# Mutating a minibinder against bovine ALKBH7

The target is mitochondrial alpha-ketoglutarate-dependent dioxygenase alkB homolog 7 (ALKBH7) from Bos taurus.

Target sequence: AVLSRLQDAAVVRPGFLSTAEEETLSRELEPELRRRRYEYDHWDAAIHGFRETEKSRWSEASRAILRRVQAAAFGPGQTLLSSVHVLDLEPQGYIKPHVDSIKFCGSTIAGLSLLSPSVMRLVHTQEPGEWLELLLEPGSLYILRGSARYDFSHEILRDEESFFGERRIPRGRRISVICRSLPEGMGPGEPGQLPPAC

Starting binder sequence: GDVDDDGNVRVVAPRRVIPVAPNAPSIRLRSSAFELLIVADPETREAIIDVVSSAKTEAEARAEAEELIQRIIEFYERQQ

In silico complex, binder last:
Amino acid sequence: AVLSRLQDAAVVRPGFLSTAEEETLSRELEPELRRRRYEYDHWDAAIHGFRETEKSRWSEASRAILRRVQAAAFGPGQTLLSSVHVLDLEPQGYIKPHVDSIKFCGSTIAGLSLLSPSVMRLVHTQEPGEWLELLLEPGSLYILRGSARYDFSHEILRDEESFFGERRIPRGRRISVICRSLPEGMGPGEPGQLPPAC
Amino acid sequence: GDVDDDGNVRVVAPRRVIPVAPNAPSIRLRSSAFELLIVADPETREAIIDVVSSAKTEAEARAEAEELIQRIIEFYERQQ
Repeated sequence: AVLSRLQDAAVVRPGFLSTAEEETLSRELEPELRRRRYEYDHWDAAIHGFRETEKSRWSEASRAILRRVQAAAFGPGQTLLSSVHVLDLEPQGYIKPHVDSIKFCGSTIAGLSLLSPSVMRLVHTQEPGEWLELLLEPGSLYILRGSARYDFSHEILRDEESFFGERRIPRGRRISVICRSLPEGMGPGEPGQLPPAC
Repeated sequence: GDVDDDGNVRVVAPRRVIPVAPNAPSIRLRSSAFELLIVADPETREAIIDVVSSAKTEAEARAEAEELIQRIIEFYERQQ
């Protein structure tokens, strides 16, 4: 039962990206991210210590990587949002527990984690004693589907809480590149205004 | 094992070490009846499995832990 949820819902593929692929994405993203300031201390914000962009136009080298993500995480009947969410967390940055909007994000979220390791925690929204933690090493792909997408909040732990079991996972700067499926009957909001996935 | 806040018996299973694929994930999971920590190492191609199970009796907790460990082994075998 529990392992069925993992098999169906929450997937991590360490080493999905080669070092060269990681460098390709970071090099392409850095100029866009560098123009933006890190955001702090908003009373209702889910994310602290971050900067972000929605990116729809990519170099051919990066598009090849994103096609690998599409092949690995999304079914042939799923349409992806045209914009890819790029999130840059500074070392003290974190993401509070949240569930992505069902109006603006479909059934599958797939993210590439770059630069430094982090711990993603998923907590069942109705049964808070039901949770899991995933170690996201640089170059990892993570995929949230089914119950993991809809029935669990997800978060990136802040540096003070960043442990995997007894092992300390020190936070560094982390970039995530997040692809999402298109919801059926998308609402009037813009995709770039969705709550961030991790 | 110890008795938890709900009067259940907690059993810590003996640590298991199993072979895994080099890209096998590390997972930590908690449910009402159990906790597990699986740490995979791509260099050794092994994973260490630690399971704690809770049940009304020690015998039930031990049986549940062993069943869970067997399912974990099967999970990682499918990834090879």

Every structure and outcome here is a computed prediction, and none has been tested in the laboratory.

## A24F

What happens when A24F puts an aromatic ring in a binder loop?

Prediction: The variant is predicted to bind more weakly than the starting design, which remains the baseline. Like the alanine, the phenylalanine only grazes target P14. Nearby contacts shift: binder S26 gains a backbone hydrogen bond with target L135, while binder I27 and L29 lose target L6 and V2, respectively. The ring may disturb the neighboring strand without finding a surface of its own.

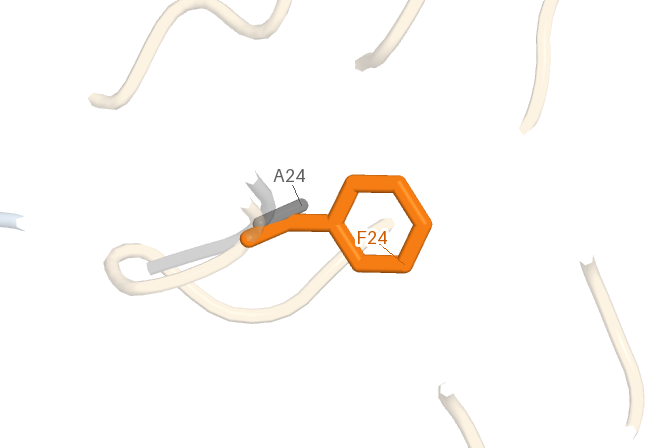
A24F, with the old side chain gray and the new one orange; target residues, blue in close-ups, are too distant to appear here. In every panel, a dashed line is a polar contact in that particular model; a bond that most other predictions lack is treated as absent in the text.

## S26F+S31N

How does the binder respond to S26F+S31N, which replaces two serines in strand 4?

Prediction: The variant is far inferior by the score and is dropped. In the baseline, binder S26 lies against target F164, and binder S31 hydrogen-bonds to target E130. The variant cannot be placed reliably on the target, so its contacts are unknown. Crowding of target F164 by the new ring is plausible, but the effects of the two mutations are not separated.

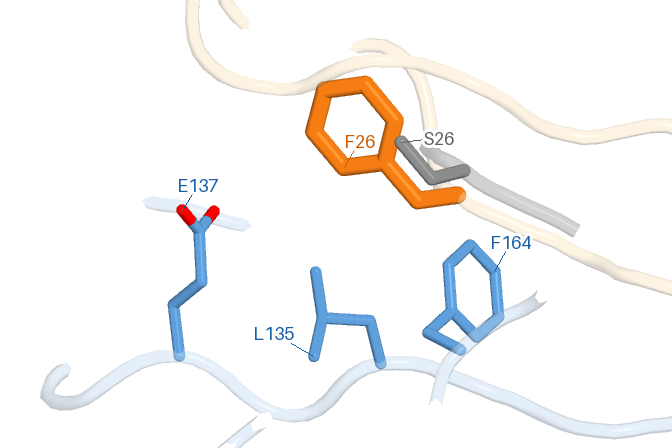
S26F with target L135, E137 and F164.

## R28K

R28K keeps a positive charge in binder strand 4, so what difference does its shape make?

Prediction: Predicted binding is reduced, and arginine stays. Both residues touch target W131 and F164 and share a backbone hydrogen bond with target E133. Lysine, however, loses the salt bridge and the packing with E133. Arginine's flat, branched tip probably reaches that carboxylate in a way that lysine's single amino group does not.

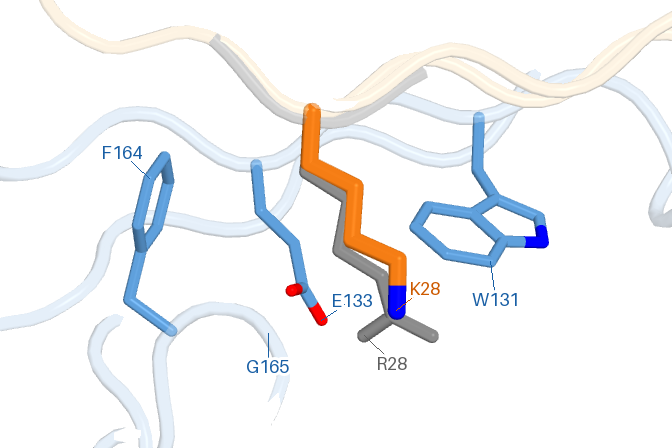
R28K among target W131, E133, F164 and G165.

## S26E+R28V+L29M+R30Q

What follows when S26E+R28V+L29M+R30Q rewrites much of strand 4?

Prediction: Predicted binding is greatly reduced, and the baseline stands. The original binder R28 and R30 pair through their backbones with target E133 and W131, as neighboring strands do in a sheet. Binder L29 meets the hydrophobic target residues V2, L6 and L132, and binder S26 meets target F164. The variant has no trustworthy bound arrangement. Removing the R28 salt bridge may contribute, though no single mutation can be blamed.

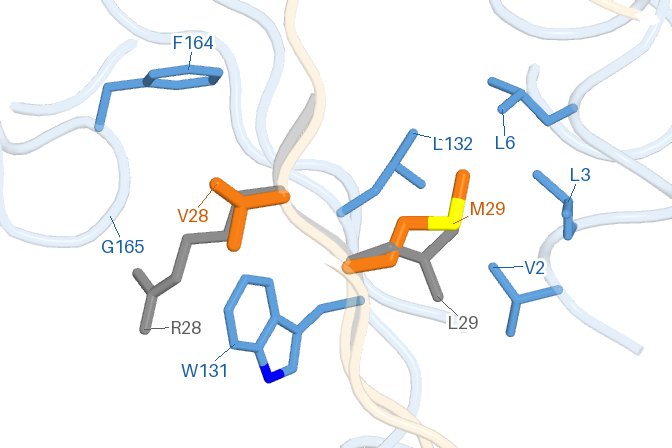
R28V+L29M with target V2, L3, L6, W131, L132 and F164.

## R30G+F34Y

What comes of R30G+F34Y, which removes a side chain from strand 4 and adds a hydroxyl in strand 5?

Prediction: This variant is predicted to bind more tightly and becomes the baseline. Binder G30 keeps the backbone hydrogen bond to target W131. The arginine's packing against that tryptophan is gone, and binder E35 now touches it, perhaps because glycine leaves room. Binder Y34 contacts target V2 just as phenylalanine does. The gain belongs to the pair, and comes despite a lost hydrogen bond from binder S32 to target E130.

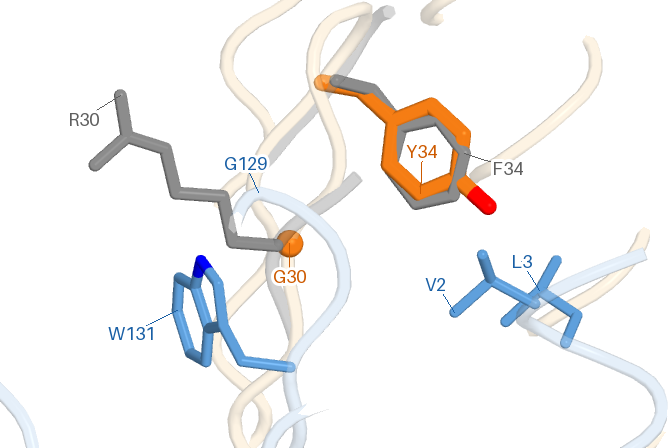
R30G+F34Y with target V2, L3, G129 and W131.

## Y34V+R71L

How do two aliphatic replacements, Y34V+R71L, fare in strand 5 and helix 1?

Prediction: By the score, the variant is inferior, so neither mutation is kept. Binder L71 settles against target L3, which the arginine only brushes. Binder V34, however, no longer reaches target V2, and binder E35 and L37 lose target W131 and G165, respectively. Losing the ring may cost more than the leucine supplies.

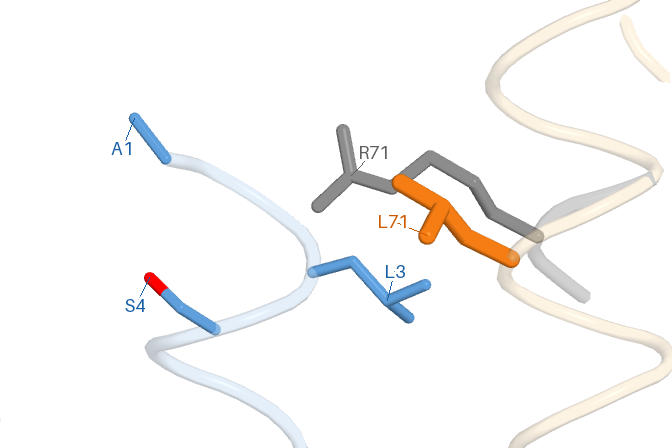
R71L beside target A1, L3 and S4.

## P25F

What does P25F do in the loop just before strand 4?

Prediction: Predicted binding is essentially unchanged, and proline stays. Binder P25 touches target V12, whereas phenylalanine spreads across target V11, V12, P14 and L134. Binder R78 also gains a salt bridge with target D8, while binder L37 and F75 lose target G165 and Q7, respectively. Those losses, or the loss of proline's rigidity, may offset the wider contact.

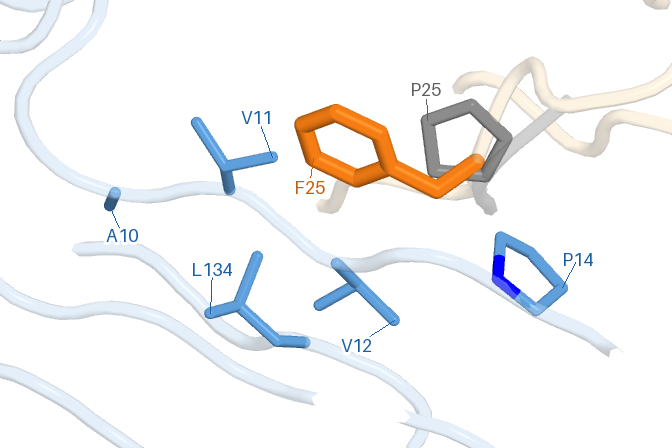
P25F with target A10, V11, V12, P14 and L134.

## F75I

What is the effect of F75I, which trades a ring for a branched side chain in helix 1?

Prediction: The variant is about level by the score and is not carried forward. Isoleucine keeps the contact with target Q7 and adds target L3. Binder strand 4 gains contacts along target L132, L134 and L135, while binder L37 loses target G165. The contacts do not explain why these additions bring no benefit.

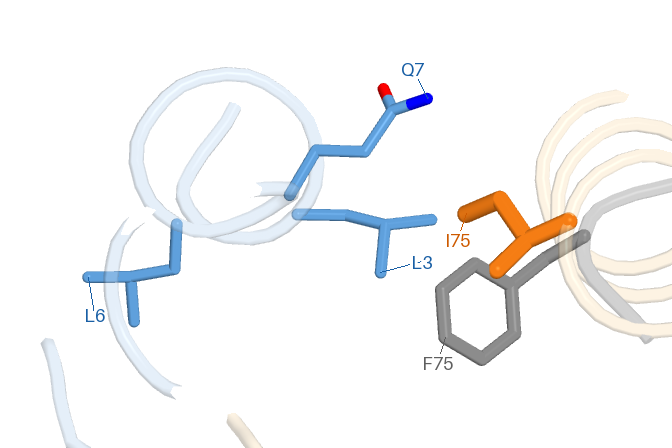
F75I near target L3, L6 and Q7.

## G30S

What happens when G30S gives this strand 4 position a small side chain?

Prediction: The variant is predicted to bind more weakly, so glycine is retained. Serine keeps the backbone hydrogen bond and rests against target W131, while binder E35 loses its contact there. The hydrogen bond from binder S32 to target E130 returns. Arginine at position 30 gives the same pattern, which suggests that even a small side chain obstructs a more favorable fit around the tryptophan.

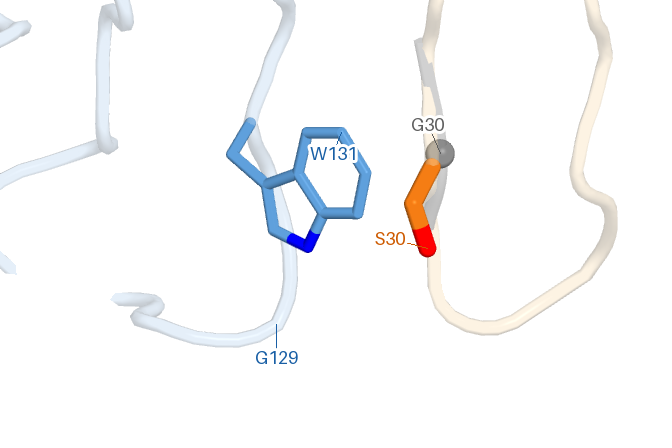
G30S beside target G129 and W131.

## R28H

How does an imidazole ring serve in the middle of strand 4, as in R28H?

Prediction: Predicted binding is slightly improved, making this the baseline. Histidine preserves the contacts with target W131 and F164 and the backbone pairing with target E133. A hydrogen bond to E133 replaces the salt bridge. Since lysine makes neither, a flat group that engages this glutamate seems to matter more than positive charge alone.

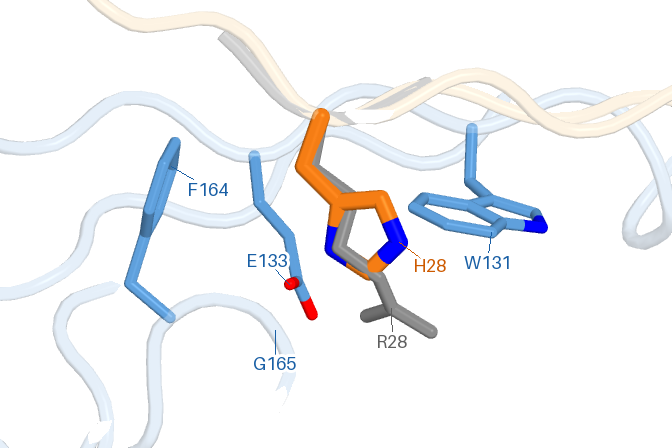
R28H among target W131, E133, F164 and G165.

## I27L+H28R+S32P+R71D

What is the net effect of I27L+H28R+S32P+R71D, spanning strand 4, the following loop and helix 1?

Prediction: The variant is slightly superior by the score, and all four mutations enter the baseline. Binder L27 only skims the target, giving up isoleucine's contact with target L6, and binder R28 restores the salt bridge with target E133. Binder P32 sits more firmly against target G129 than serine does. Binder D71 meets target A1, where arginine only brushes target L3 and S4.

Proline may steady the loop, but no mutation is isolated here. In particular, this outcome does not show that arginine is preferable to histidine at position 28.

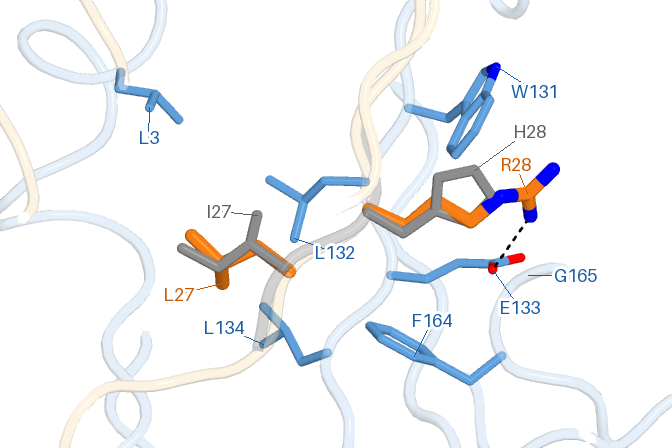
I27L+H28R with target L3, W131, L132, E133, L134 and F164.

## I72A

What results when I72A trims a hydrophobic side chain in helix 1?

Prediction: The variant is predicted to bind slightly more tightly and takes over as the baseline. Isoleucine lies against target L3, which alanine hardly reaches. Binder L29 and L36 now contact that leucine instead, although L29 loses target V2, and binder R78 gains a hydrogen bond to target Q7. The smaller residue may let the target helix settle closer to the binder's strands.

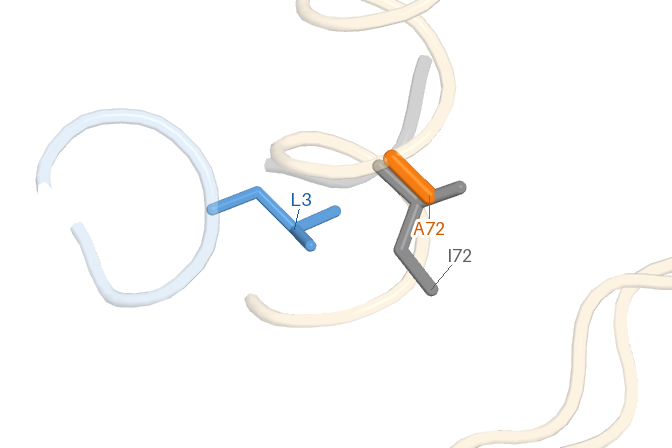
I72A beside target L3.

## L68M

What does L68M, a more flexible side chain one helical turn away, contribute?

Prediction: Predicted binding is about the same, and leucine stays. Binder L68 has only a glancing contact with target V2, and methionine has no lasting contact at all. Among other small shifts, binder L29 exchanges target L6 for V2. Position 68 appears peripheral to the interface.

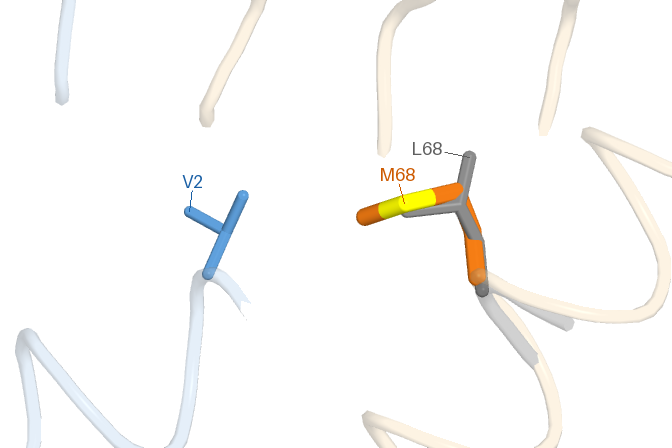
L68M with target V2.

## S31N+I48T+V51I+F75Y

How does S31N+I48T+V51I+F75Y, spread over strands 4 and 6 and helix 1, compare with the baseline?

Prediction: The score hardly distinguishes the two, and the baseline is kept. Binder residue 31 stays at the fringe of target G129, E130 and W131, while binder residues 48 and 51 make no persistent target contact in either form. Binder Y75 meets target L3 and Q7, as phenylalanine does. The tolerance of S31N here casts suspicion on S26F in the earlier pair, although S31 has a hydrogen bond to lose in that setting.

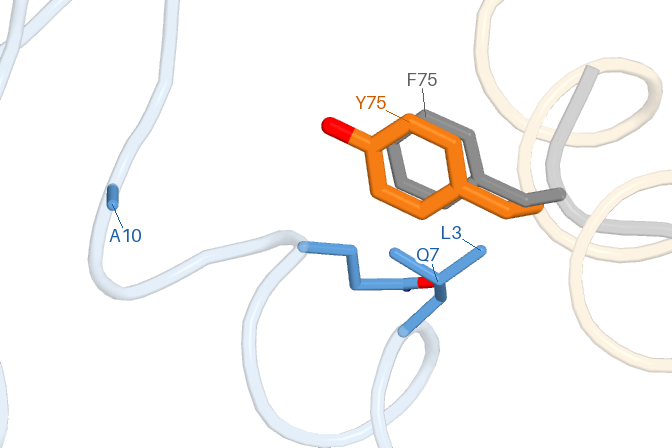
F75Y near target L3, Q7 and A10.

## P25Y

What happens when P25Y brings both a ring and a hydroxyl to the loop before strand 4?

Prediction: Predicted binding is effectively unchanged, so proline remains. Tyrosine extends the contact from target V12 to V11, P14 and L134, and hydrogen-bonds to the backbone of target A10. Meanwhile, binder S26 loses target L135. As with phenylalanine, the larger footprint brings no clear advantage, possibly because the loop gives up some rigidity.

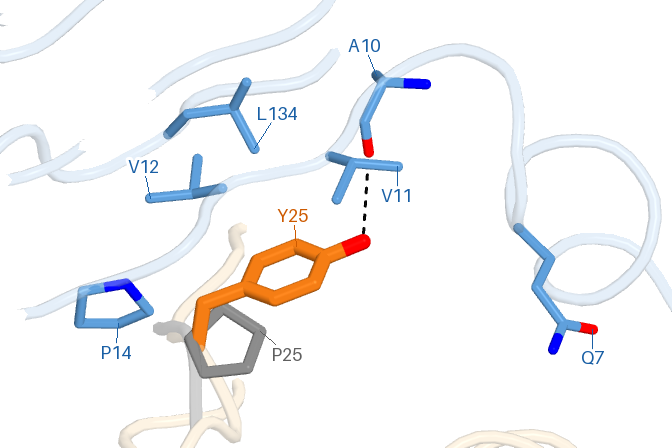
P25Y with target Q7, A10, V11, V12, P14 and L134.

## I27L+R30G+S32P+F34Y+R71D+I72A

The best design overall is the baseline established by I72A. It differs from the starting design by these six mutations and is far superior to it by the score.

Final binder sequence: GDVDDDGNVRVVAPRRVIPVAPNAPSLRLGSPAYELLIVADPETREAIIDVVSSAKTEAEARAEAEELIQDAIEFYERQQ

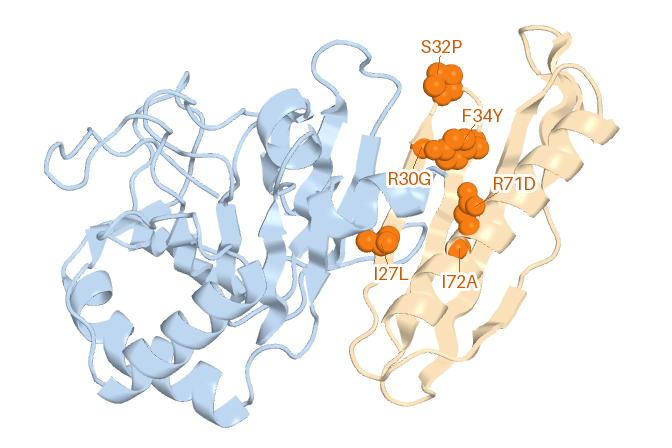
The final complex, with the target pale blue, the binder pale orange and the side chains that differ from the start as orange spheres.

What, then, does this target want from a binder? The predictions favor a strand that pairs with the backbone of target W131 and E133, here through binder positions 30 and 28. Position 28 does best with arginine or histidine, which lie against target W131 and F164 while engaging E133. Position 30 favors glycine, apparently leaving room for binder E35 to reach the tryptophan. Binder S26, L37 and V39 complete the surface around target F164.

At the target's N-terminal helix, the predictions favor hydrophobic contact with room to settle. Binder L29 meets target L3, L6 and the nearby strand residue L132, while binder L36 and F75 also meet L3, and a small residue at position 72 helps slightly. An aromatic residue at binder position 34, proline at 32 and aspartate at 71 are supported only in combination with other mutations.

The predictions argue against lysine at binder position 28, serine at 30, phenylalanine at 24 and, less certainly, a bulky residue at 26. The largest predicted losses both involve multiple mutations in the pairing strand. Aromatic rings at position 25 are tolerated, but their extra contacts leave predicted binding about where it is.